# Mutating a nanobody against an NrfFG subunit

The target was a subunit of the formate-dependent nitrite reductase complex NrfFG from Pasteurellaceae, possibly a single domain of it.

Target sequence: MRSSKNKLRTDPNNAETWLQLGEAYVQNNEFDSALVAYSNAEKLSGSKPNILGLAATALYYQAGQQMTPKVEQLLNEALAKDKNEVSSLSLLATIALENRQYQQAGMYLQQLLDSGNAAVDRRSVIQRMKMLDFLQRGKKGQNP

Starting nanobody (VHH): EVQLVESGGGLVQAGGSLRLSCVASGINIYEEWMAWYRQPPGNERDWVATIYRGIIVYADSVKGRFTVSRDNAKNTLYLQMNSLEPEDTATYYCWDEGNDIWGQGTLVTVSS

Modelled complex:
């Protein structure tokens, strides 16, 4: 976060640095600040699918982890522009997992892996697939 | 070296509240699959909750009563336990799945 803030003080017209700052804000639960950063990136580069997916993610958490109509609209627009948009699929997998829709979560995670997109954090996806498998075993009545 | 240190355990009456801490070193807790487990006396360790980045999931037995949170600046994981019951009596551990490292545990005793 601090490094991205410093870079923007010297070059505020860098869309990628705004996106990195926004992601750091989301990581720290500062969703209002994240949305401002994403708005700045959008002003510089347009409403690209990755910006739409990142904004949908920040809005989802700002709303208290709710699929609001606005979150759904942004996800639909991002995926219409790029069916394999990484942030959108990642958020959909998270929502499915939180709602105990394990098959659906697995489908989104597998789509991320199959996309071949360099932006996919493959280690993170594998960890989430492990988490999904763990929760499915627990939901089938696993007890000591 | 990865190290996890739990604290905050103690004796509490049923219906009471307690907050546990797990201070981590050698890792970034946001980037790790972290979990709380508990081991009741004479029993196996039971999963309590998991946190990975923005994802938090609870065991059914604690959902609605326990809350996991984290302070990334302090590299510390928390477990807020409310409406405690005698069956919550256990040694509570934090766990880093990626390195397979456990803390030493902190004892919680809930009296009726």

The site was mostly helical. It included a hydrophobic patch on the target (Leu97, Met131, Phe134, Leu135), a polar stretch (Asp121, Arg123, Ser124, Gln127, Arg128) and a flank formed by Val26, Gln27, Asn28 and Tyr61. The binder met it with CDR2, parts of CDR1 and CDR3, and several framework residues.

All structures and binding effects here were computed, not measured. Each trial mutated the template, meaning the best design so far. Numbering is sequential along each chain and follows no antibody scheme.

## Trial 1: R53E

The binder's Arg53, in CDR2, formed a salt bridge with target Asp121 and a hydrogen bond with Ser124. Reversing its charge raised predicted affinity, and R53E entered the template.

Glu53 kept the hydrogen bond but put a negative charge near Asp121. These contacts did not explain the gain, though an acid may have suited a stretch that also carried Arg123 and Arg128.

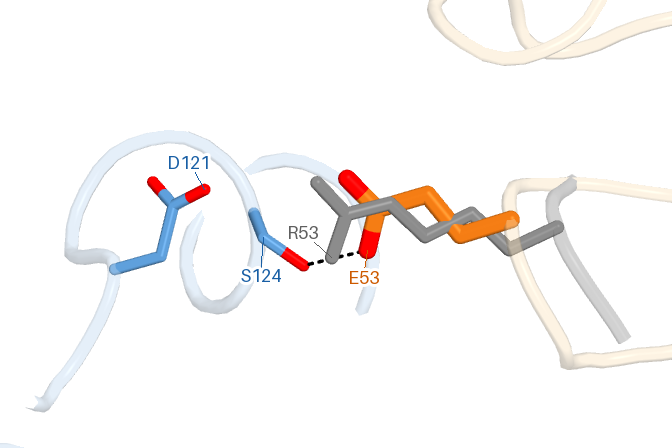
R53E beside target Asp121 and Ser124, with the old side chain gray, the new one orange and target residues blue. Throughout, dashed lines are the polar contacts of just the one model drawn; a bond that most other predictions lack is treated as absent in the text.

## Trial 2: Y52M

Tyr52, also in the binder's CDR2, lay against target Ser124, Gln127, Arg128 and Met131. With methionine there, the design ranked lower and was dropped.

Met52 reached the first three but not Met131. A flexible chain probably filled this space less well than a flat ring.

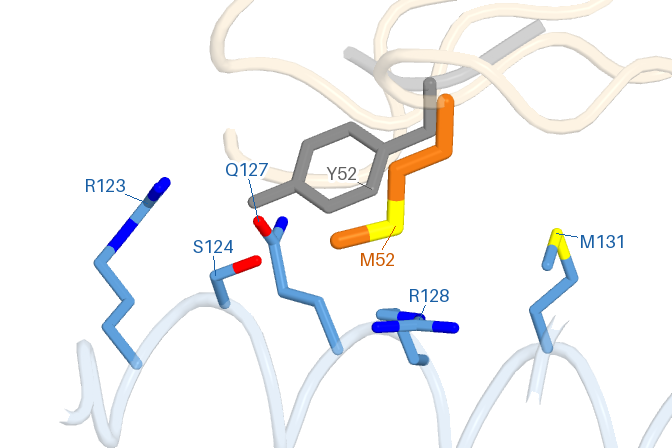
Y52M with target Ser124, Gln127, Arg128 and Met131.

## Trial 3: V57F

The binder's CDR2 residue Val57 touched target Leu135. Phenylalanine brought a large predicted loss, so valine stayed.

The variant could not be placed reliably on the target. The ring may have been too bulky for this part of the hydrophobic patch.

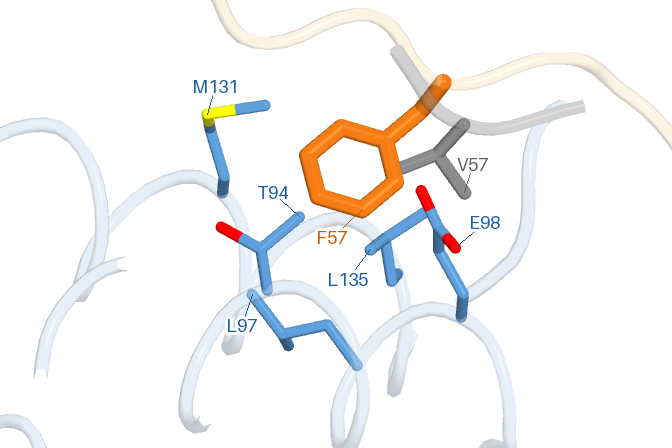
V57F near target Leu97, Met131 and Leu135.

## Trial 4: Y52W

Tryptophan next replaced binder Tyr52 in its seat against target Ser124, Gln127, Arg128 and Met131. Predicted affinity fell sharply, and the template stood.

No dependable binding geometry emerged. Aromatic character alone seemed insufficient, perhaps because the larger indole did not fit.

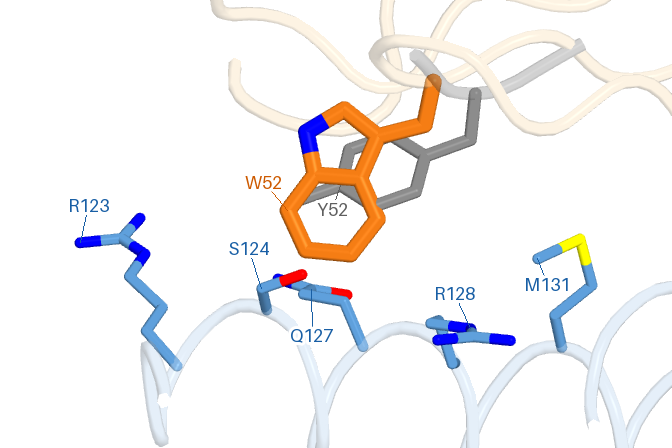
Y52W among target Ser124, Gln127, Arg128 and Met131.

## Trial 5: W33Y/E53H

In the binder, CDR1 residue Trp33 covered target Lys130, Met131 and Phe134, while Glu53 hydrogen-bonded to Ser124 near Asp121. The double mutant ranked far lower and was discarded.

Its placement was uncertain, and the loss could not be assigned to either mutation alone.

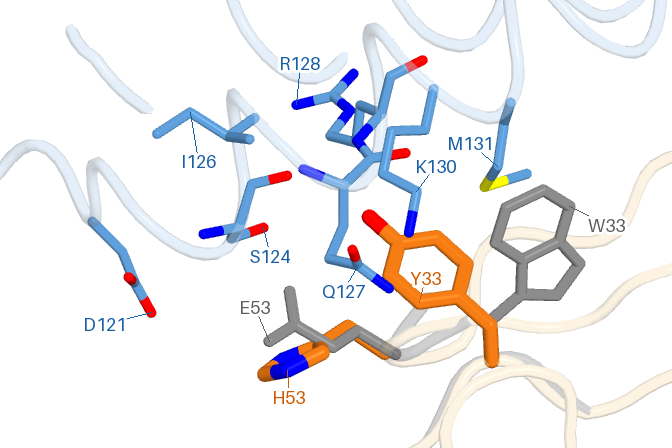
W33Y/E53H laid onto the template's pose, near target Asp121, Ser124, Lys130 and Met131.

## Trial 6: G54L

The binder's Gly54, in CDR2, made a backbone hydrogen bond with target Tyr61. The leucine variant was predicted to bind far better and became the template.

Leu54 nestled against target Val26 and Tyr61, and binder Tyr52 gained a hydrogen bond to Ser124. The leucine probably buried nonpolar surface that glycine had left uncovered.

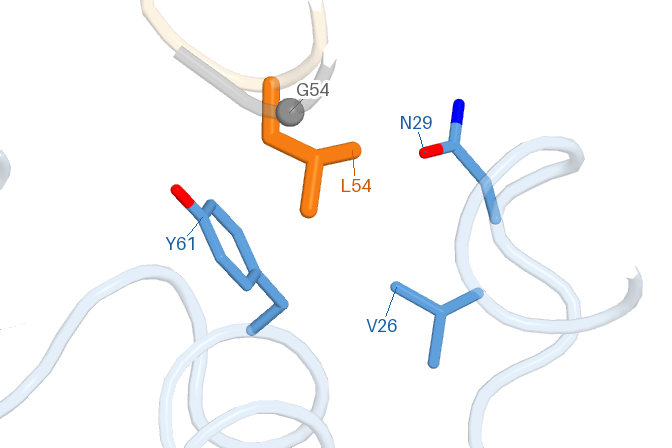
G54L with target Val26, Asn29 and Tyr61.

## Trial 7: Y52K/Y58R

Binder Tyr52 now added that hydrogen bond to its packing, whereas Tyr58, further along CDR2, had no lasting contact with the target. Making both basic caused a large predicted loss, and neither mutation was kept.

The nanobody shifted. Lys52 only grazed target Asp121 and Ser124, while Arg58 formed a salt bridge with target Glu98 and hydrogen bonds with Gln65 and Arg100. Binder Glu53 lost its bond to Ser124, and Leu54 left Tyr61. Losing Tyr52 was a plausible cause, although this pair did not isolate it.

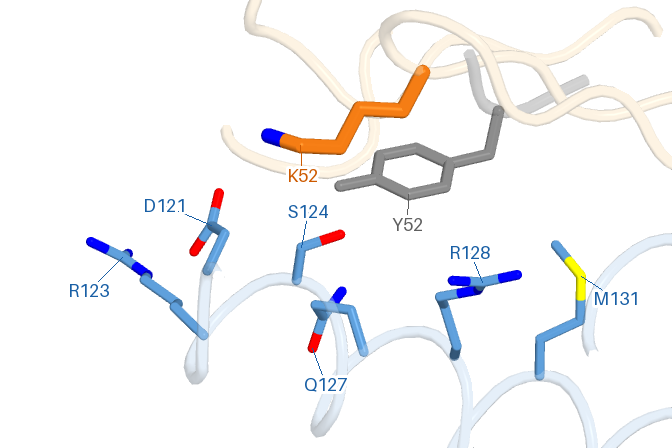
Y52K with target Asp121, Ser124, Gln127, Arg128 and Met131.

## Trial 8: W33F

This time binder Trp33, lying on target Lys130, Met131 and Phe134, was mutated alone. Predicted affinity was essentially unchanged, and the template was retained.

Phe33 still covered Met131 and Phe134 but not Lys130. Elsewhere, binder Glu53 gained a salt bridge with Arg128, and Tyr52 lost its hydrogen bond and its contact with Met131. The full indole appeared dispensable.

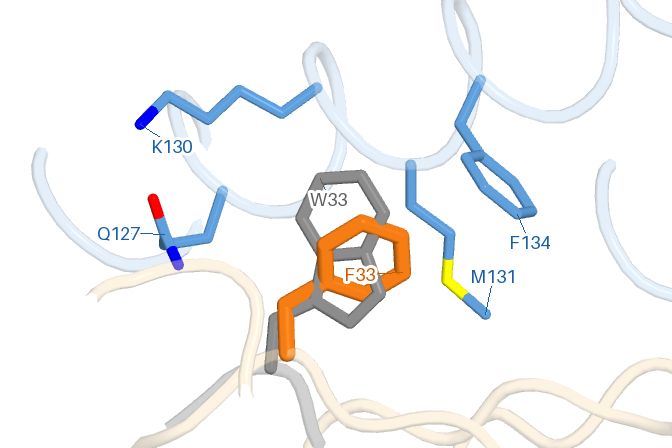
W33F beside target Lys130, Met131 and Phe134.

## Trial 9: Y52V

Valine was put in place of binder Tyr52, which spanned target Ser124, Gln127, Arg128 and Met131. The variant was predicted to bind worse and was set aside.

Of those partners, Val52 touched only Met131. It was probably too short, reinforcing the impression that tyrosine's shape suited this position.

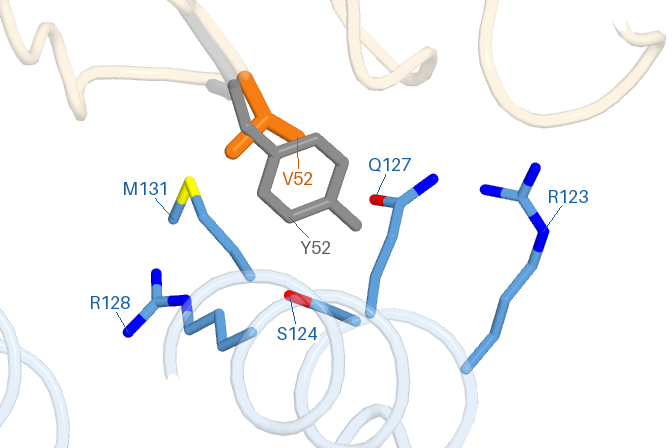
Y52V with target Ser124, Gln127, Arg128 and Met131.

## Trial 10: I55T

Ile55 in the binder's CDR2 rested against target Leu97 and Arg128. Threonine ranked about level with it and was not adopted.

Thr55 hydrogen-bonded to target Thr94 and touched Leu97 and Met131, while binder Tyr52 lost its bond to Ser124. The gains and losses may have cancelled.

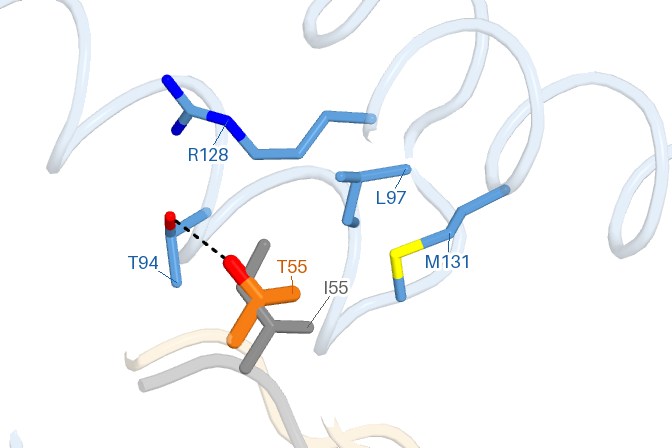
I55T among target Thr94, Leu97, Arg128 and Met131.

## Trial 11: Y30G

The binder's CDR1 residue Tyr30 leaned on target Gln27. Removing its side chain produced a large predicted loss, so tyrosine remained.

Gly30 made no persistent contact. Binder Tyr52 also lost its hydrogen bond, but that had happened without penalty in trials 8 and 10. Lost packing on Gln27, or a looser CDR1, was the likelier cause.

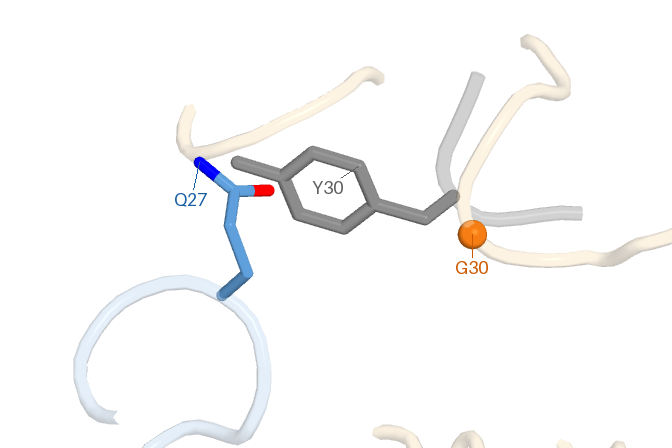
Y30G next to target Gln27.

## Trial 12: E31D

Binder Glu31, in CDR1, only brushed target Arg123. Shortening it to aspartate left the ranking about the same, and the template did not change.

Asp31 made a backbone hydrogen bond with Arg123. The length of the acid seemed to matter little here.

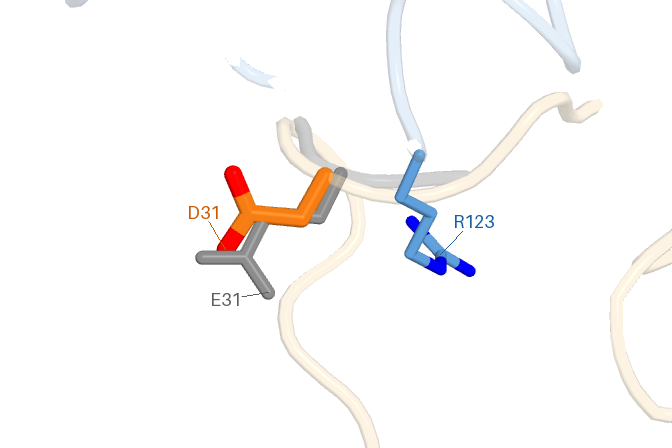
E31D beside target Arg123.

## Trial 13: W33S/G98N

Binder Trp33 still covered target Lys130, Met131 and Phe134, while Gly98 in CDR3 had no regular partner. Together the two mutations gave a predicted gain, and both joined the template.

Ser33 lay against target Gln127, and Asn98 hydrogen-bonded to it. On Met131, binder Ile55 and Val57 took over from Thr50 and Tyr52. Better polar contact around Gln127 may have outweighed the lost ring, but neither mutation was tested alone.

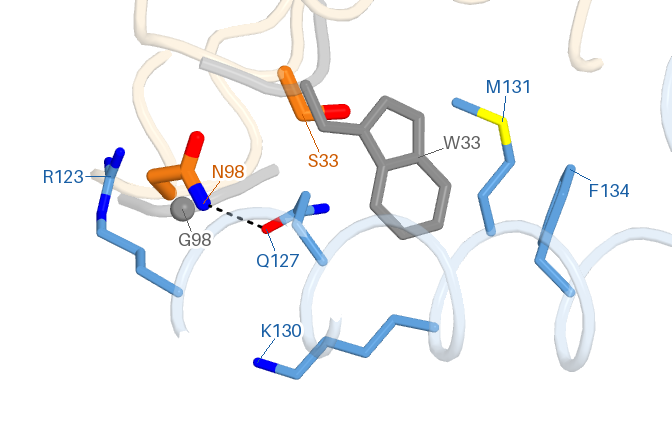
W33S/G98N with target Gln127, Lys130, Met131 and Phe134.

## Trial 14: E97Y

The binder's Glu97, in CDR3, also hydrogen-bonded to target Gln127. Predicted affinity fell with tyrosine, so glutamate was kept.

Tyr97 made only glancing contact with target Gln127 and Lys130, and binder Ser33 lost touch with Gln127. The ring probably could not reproduce the carboxylate's bonding geometry.

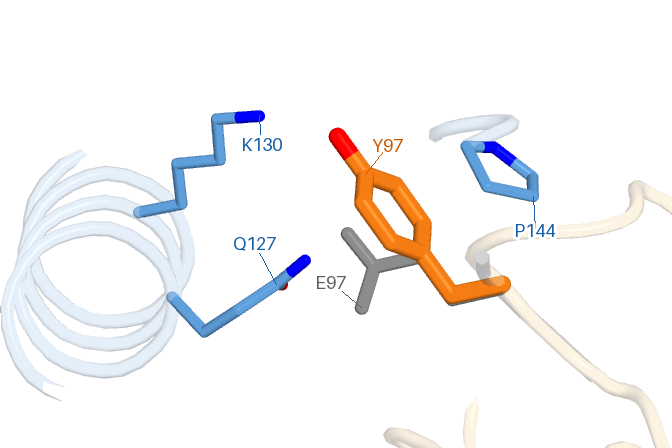
E97Y near target Gln127, Lys130 and Pro144.

## Trial 15: N98D

Binder Asn98 offered its amide to target Gln127. Aspartate, similar in shape but charged, ranked lower and was not carried forward.

Asp98 kept that hydrogen bond and added a salt bridge with target Arg123, but binder Ser33 and Glu97 both lost Gln127. Two adjacent acids may have repelled each other and disturbed the arrangement.

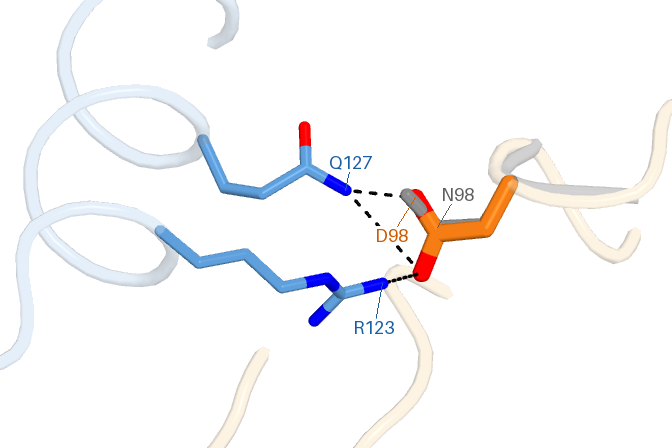
N98D with target Arg123 and Gln127.

## What the predictions favored

The best design, from trial 13, carried W33S/R53E/G54L/G98N. It ranked far higher than the start, with a confidently modelled interface.

Final sequence: EVQLVESGGGLVQAGGSLRLSCVASGINIYEESMAWYRQPPGNERDWVATIYELIIVYADSVKGRFTVSRDNAKNTLYLQMNSLEPEDTATYYCWDENNDIWGQGTLVTVSS

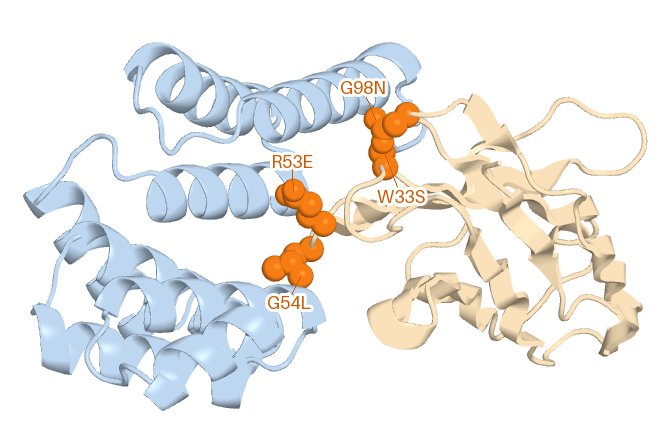
The final complex, with the target pale blue, the binder pale orange and side chains that differ from the start as orange spheres.

The predictions favored nonpolar packing at well-defined places: binder Leu54 on target Tyr61, Tyr30 on Gln27, and Tyr52 along Ser124, Gln127 and Arg128. The hydrophobic patch suited compact side chains, with binder Val57 on Met131 and Leu135 and either isoleucine or threonine at 55. Framework residues Trp47, Asp60 and Asn72 also made contacts but were never varied.

Around target Gln127, the preferred binder set was a small Ser33 with hydrogen bonds from Glu97 and a neutral Asn98. Glutamate was favored over arginine at binder position 53, and either acid served at 31.

The predictions argued against replacing binder Tyr52, stripping the side chain from position 30, putting a bulky ring at 57 or 97, or adding a second acid at 98. Salt bridges alone were a poor guide: predicted affinity rose when one was removed at 53 and fell when one was added at 98.